A tryptophan on a helical stretch, flanked by acidic and aromatic residues, is the landmark of this site. The target is an NADH:ubiquinone oxidoreductase intermediate-associated protein 30 domain-containing protein from Gammaproteobacteria, and the binder is a 116-residue nanobody. All structures and outcomes here are computed, and none has been checked by experiment.

Target sequence: MFLLKHLLVFCIIASISTPPLIADDQLISAASLDGLQFRGQTGERGKGDHHEDTISFENGQFRSLDYEEWGFGPAPYSAKKSGNLYHFSATLQSPNRGRLIWQGTIREEEAEASFQWLHERWYWTIDRHYWFKGHRLNKP

Starting binder: EVQLVESGGGLVQAGGSLRLSCAASGSDFIIFKMGWYRQAPGKQRVVVASIYRSGRTYYSNSVKGRFTISRDNAKNTVYLQMNSLKPEDTAVYYCWLYTFPLVSYWGQGTQVTVSS

Numbering runs sequentially along each chain, not by an antibody scheme. Every change is in the binder, and each step is compared with the working design, the best so far. The starting binder has no reliably modelled position on the target.

The first step is F100Y in CDR3, where the phenylalanine has no contacts that can be trusted. The predicted effect on binding is about neutral. Adding a hydroxyl to the ring leaves the placement uncertain, and the change is set aside.

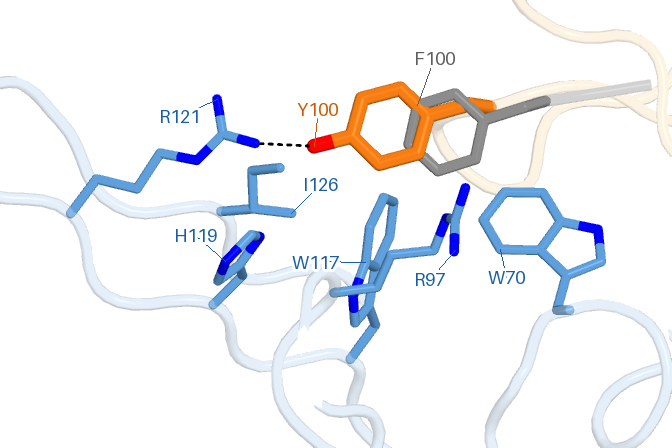
F100Y near target W70, R97 and W117, with the old side chain gray, the new one orange and target residues blue. The close-ups each come from a single predicted structure, whose polar contacts are dashed; the text goes by what most predictions agree on, which may be fewer bonds.

K33N replaces a CDR1 lysine whose partners are likewise unknown. With asparagine present, the binder's hold is predicted to loosen. The charge or reach of lysine may matter, but without a dependable pose the contacts cannot say. K33 stays.

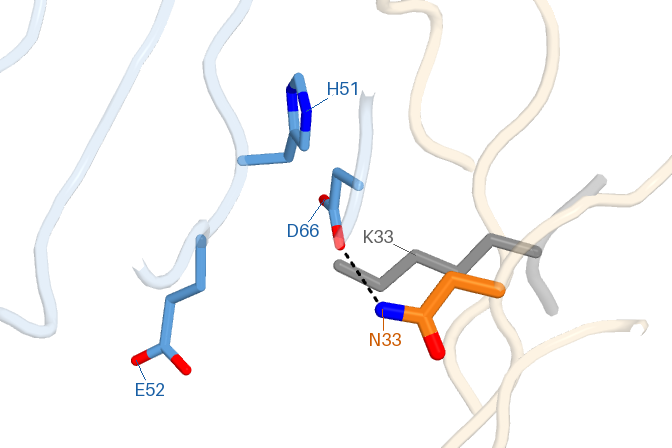
K33N with target H51, E52 and D66.

F100W returns to the unplaced CDR3 phenylalanine. This change raises predicted affinity and gives a new working design. The binder now settles, with W100 against target W70, R97 and W117. The broad indole probably covers this aromatic and arginine surface better than the single ring of phenylalanine or tyrosine.

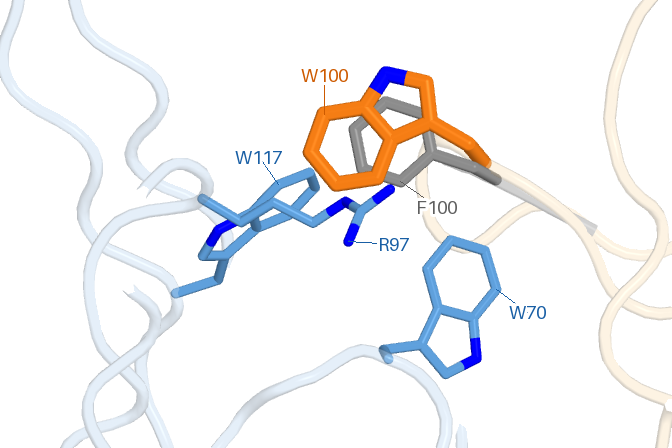
F100W with target W70, R97 and W117.

I30D+F32L alters CDR1, where I30 has no lasting partner and F32 rests on target E69 and W70. The variant gains predicted affinity and is carried forward. D30 hydrogen-bonds to target W70 and forms a salt bridge with R97, while L32 keeps the old partners and adds D66. Binder W100 also reaches target F72, though K33 loses its packing on D66. The new charge pair is a plausible cause, but neither change is tested alone.

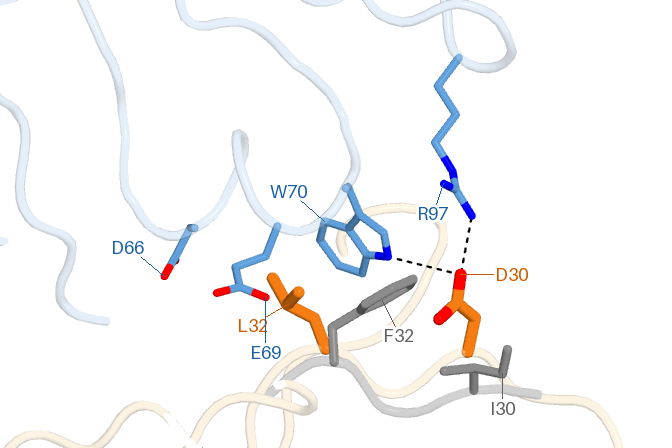
I30D+F32L with target D66, E69, W70 and R97.

Y52L replaces a CDR2 tyrosine that lies against target L65, D66 and E69 and hydrogen-bonds to D66. The modelled interface binds better, so leucine is kept. L52 touches only target D66 and E69. Binder L32 leaves D66, but K33 regains it and both packs against and hydrogen-bonds to target H51. The smaller side chain may let the lysine settle, which could outweigh the lost hydrogen bond.

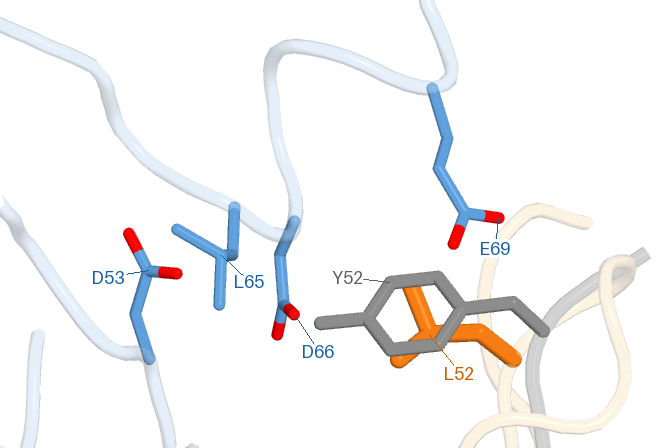
Y52L with target D53, L65, D66 and E69.

In R53Y+Y98W, the CDR2 arginine only grazes target E69 and W70, while the CDR3 tyrosine sits against H51, Y67 and W70 and hydrogen-bonds to Y67. Swap these in and the binder is predicted to end up far weaker, so both are dropped. Y53 finds no steady partner. W98 adds target D66 but lacks the hydrogen bond, and binder D30 loses its links to W70 and R97. The indole may crowd the site, or the lost positive charge may matter beside an acidic helix.

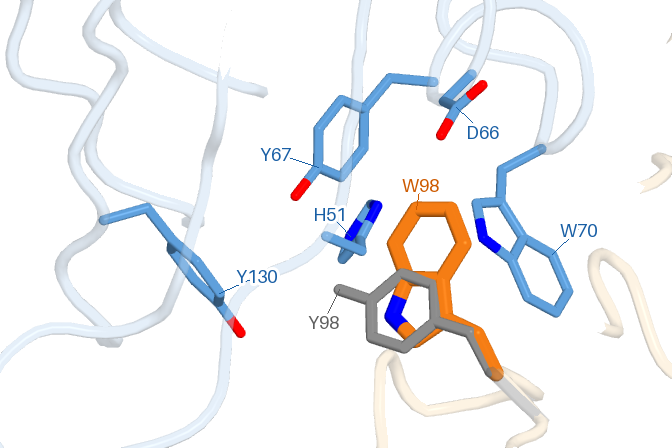
Y98W with target H51, D66, Y67, W70 and Y130.

L102A shortens a CDR3 leucine that nestles among target Y67, W70, W117 and Y130, its backbone hydrogen-bonded to R128. The prediction is strongly unfavorable, and the change is discarded. Alanine merely brushes Y130, and binder D30 and K33 lose contacts too. Leaving this aromatic pocket empty seems to unsettle the wider interface.

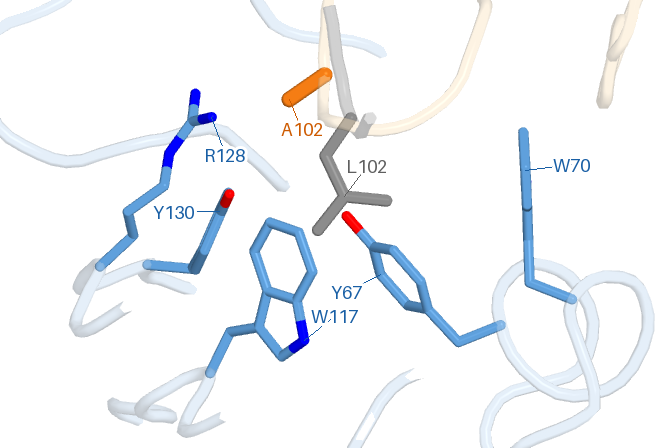
L102A with target Y67, W70, W117, R128 and Y130.

L102F puts a ring in place of that same leucine. With it, the hold is expected to tighten, and this becomes the working design. F102 keeps the leucine's aromatic partners and adds target F72, while binder L32 reaches Y67 and D30 now bonds to W70 through its backbone. Backbone bonds from binder positions 101 and 102 to target R128 disappear, so filling the pocket appears to be worth more than they are.

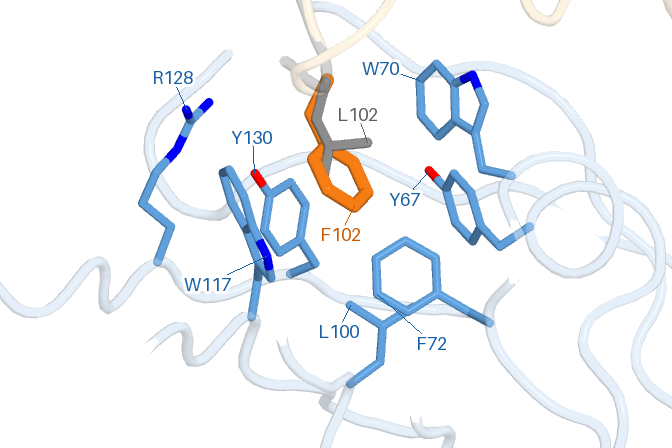
L102F with target Y67, W70, F72, L100, W117, R128 and Y130.

W96D replaces a tryptophan at the base of CDR3 that leans on target H51. It sharply lowers predicted affinity, and W96 is retained. Aspartate makes no lasting contact, binder D30, L32 and Y37 each lose an interaction, and R53 comes close to the like charge of target R97. Such scattered effects suggest that the tryptophan also supports the shape of the binding surface.

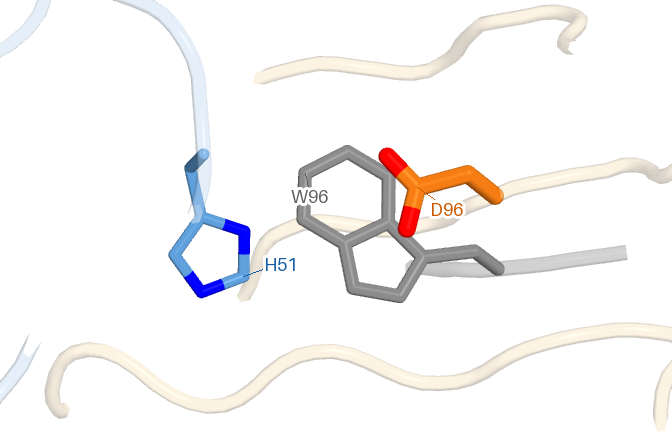
W96D with target H51.

S104L enlarges a CDR3 serine that just reaches target D49. The variant roughly keeps its predicted affinity, and the working design stands. Leucine spreads over target D49, H50 and H51, but binder K33 loses packing on D66 and Y58 loses its contacts with E52 and D66. The gains and losses may cancel.

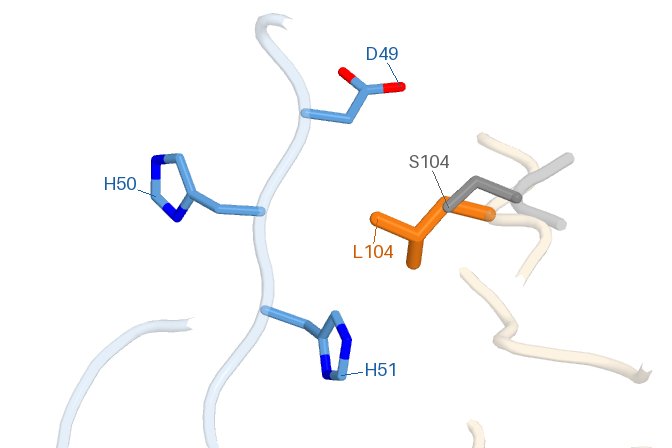
S104L with target D49, H50 and H51.

K33G+S54T+R56N+Y58P reworks a polar network. Binder K33 hydrogen-bonds to target H51 and the E52 backbone and pairs with D66, and S54 hydrogen-bonds to E69. R56 engages target L65 and forms salt bridges with D66 and E69, while Y58 contacts E52 and D66. The modelled interface binds far worse, and the set is rejected. The binder adopts another pose, with G33 grazing target W124, P58 on Y123, and T54 and N56 without steady partners. Removing positive charges from an acidic patch is a likely cause, though no single change is isolated.

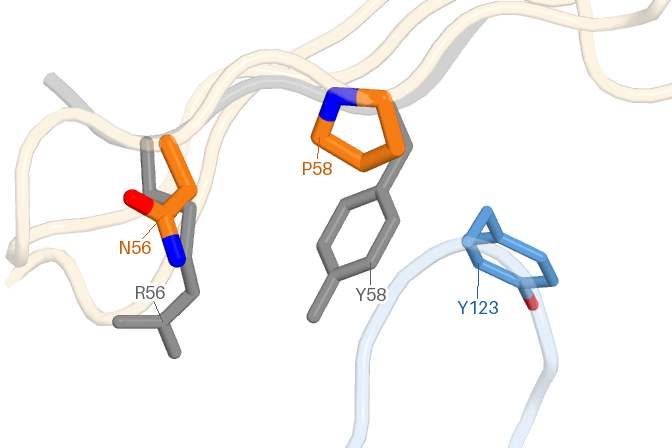
R56N+Y58P with target Y123, the old binder laid onto the new pose.

P101N replaces a CDR3 proline resting on target W117. With asparagine, the binder ends up weaker in the prediction, so proline stays. N101 trades that packing for a backbone hydrogen bond to target R128. Binder W100 and F102 gain contacts with target R97, but D30 loses its salt bridge there and its backbone bond to W70. Proline probably holds the loop in a shape that suits both aromatic neighbors.

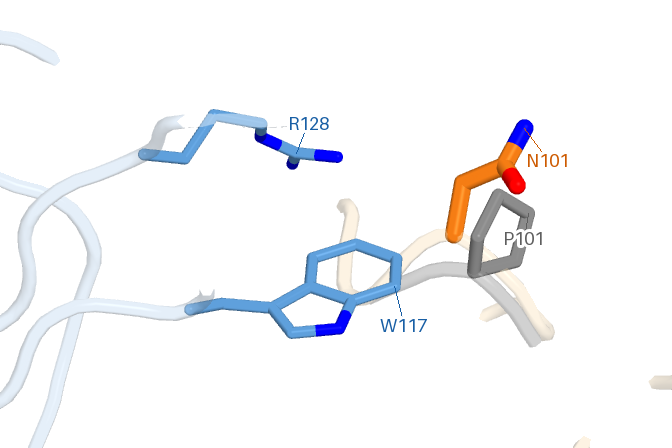
P101N with target W117 and R128.

Next comes D28I+R53K+Y98F+S104L. D28 has no steady partner, R53 hydrogen-bonds to the backbone of target E69, Y98 packs among H51, Y67 and W70 with hydrogen bonds to the first two, and S104 skims D49. The computed effect is favorable, and all four changes enter the working design. I28 remains unengaged, K53 lies against target E69, F98 keeps the packing without the hydrogen bonds, and L104 rests on D49. Binder D30 regains a hydrogen bond to target W70, while Y37 and Y58 lose contacts. These shifts do not clearly explain the gain.

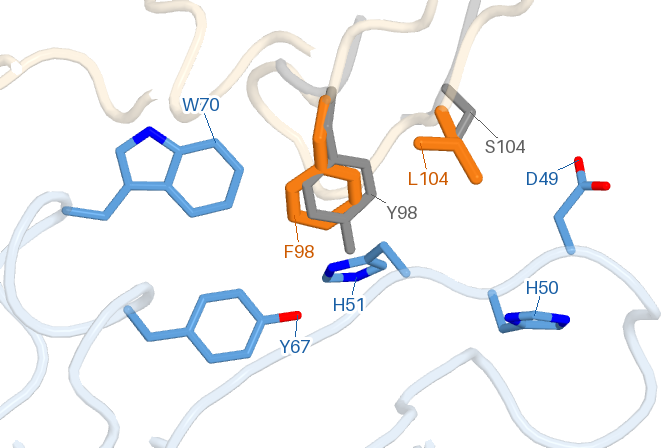
Y98F+S104L with target D49, H50, H51, Y67 and W70.

F98Y restores the hydroxyl to the ring lying among target H51, Y67 and W70. With tyrosine back, the predicted hold stays about the same, and F98 is kept. The hydrogen bonds to H51 and Y67 return without evident benefit, perhaps because they only replace bonds to water. Since S104L alone is also neutral, the preceding gain may come from D28I, R53K or the combination.

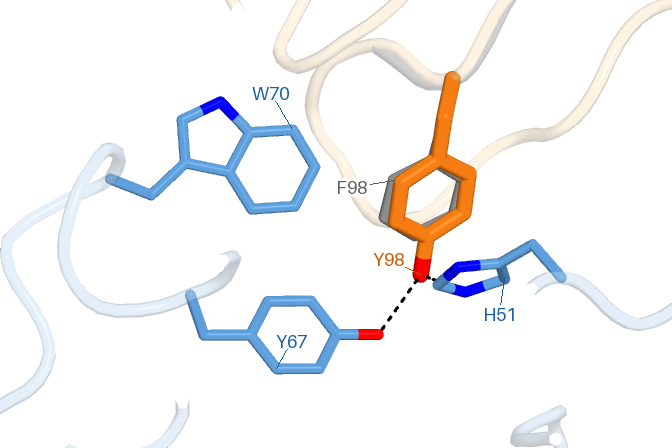
F98Y with target H51, Y67 and W70.

In F29S+P101G+V103T+L104F, binder F29 grazes target R97, P101 rests on W117, V103 has no steady contact and L104 touches D49. Together these changes greatly lower predicted affinity, and none is kept. S29 and T103 find no lasting partners, F104 covers target D49, H50 and H51, and G101 bonds to R128 through its backbone instead of packing on W117. As with P101N, binder D30 loses its backbone bond to target W70. A more flexible loop is a reasonable suspect, but the other changes may contribute.

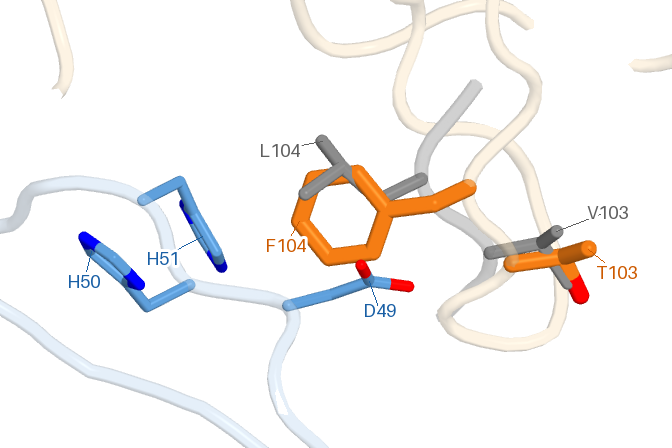
V103T+L104F with target D49, H50 and H51.

L32I+F102V changes the leucine lying along target D66, Y67, E69 and W70 and the phenylalanine among Y67, W70, F72, W117 and Y130. The variant loses much of its predicted affinity and is set aside. I32 misses target Y67 and V102 misses F72, although the backbone bonds to R128 return. An underfilled pocket would fit the alanine, leucine and phenylalanine results at position 102, but the branched isoleucine may share the blame.

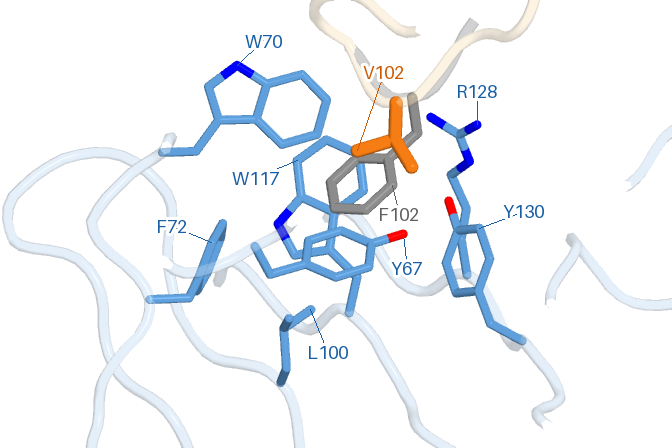
F102V with target Y67, W70, F72, L100, W117, R128 and Y130.

W100D replaces the indole spanning target W70, F72, R97 and W117. The modelled interface binds worse, so tryptophan stays. D100 still touches W70 and forms a salt bridge with R97, but gives up F72 and W117. A charge pair apparently cannot replace broad aromatic contact here.

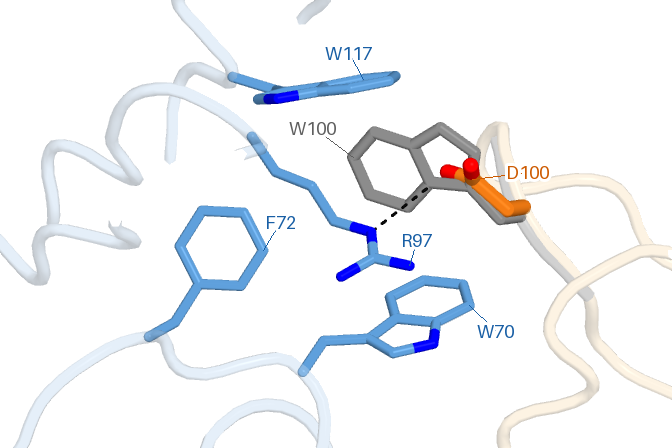
W100D with target W70, F72, R97 and W117.

The best design overall is the starting binder with D28I+I30D+F32L+Y52L+R53K+Y98F+F100W+L102F+S104L. It is predicted to bind far better than the start, with a confidently modelled interface.

Final binder: EVQLVESGGGLVQAGGSLRLSCAASGSIFDILKMGWYRQAPGKQRVVVASILKSGRTYYSNSVKGRFTISRDNAKNTVYLQMNSLKPEDTAVYYCWLFTWPFVLYWGQGTQVTVSS

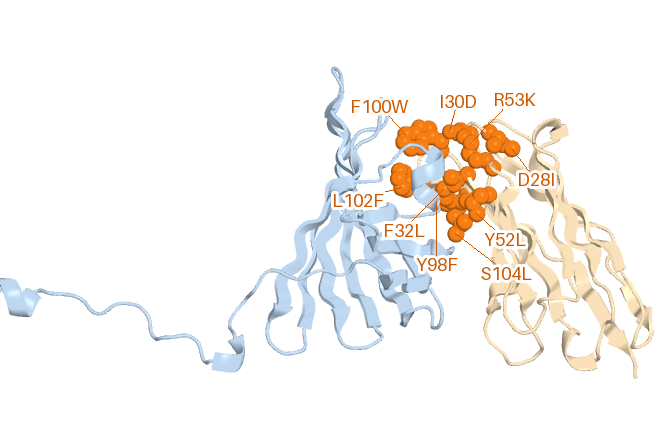
The final complex, with the target pale blue, the binder pale orange and side chains that differ from the start as orange spheres.

The predictions favor a binder that surrounds target W70 and fills the neighboring aromatic surface of Y67, F72, W117 and Y130. CDR3 does this best with tryptophan at 100, proline at 101 and phenylalanine at 102, supported by W96. Position 98 takes either phenylalanine or tyrosine. In CDR1, the favored pair is an aspartate at 30 facing target R97 and W70, and a leucine at 32 along the helix.

On the acidic side, the models favor binder K33 and R56 pairing with target D66 and E69, helped by a hydrogen-bonding serine at 54 and by leucine rather than tyrosine at 52. Much of the evidence for these polar residues comes from grouped changes, so their individual shares are uncertain.

The predictions argue against small side chains at binder position 102, aspartate at 96 or 100, replacing P101, and stripping the positive charges that face the helix. Extra contact near target D49 and H50 brings no evident gain by itself, and backbone hydrogen bonds to target R128 do not appear to make up for lost aromatic packing.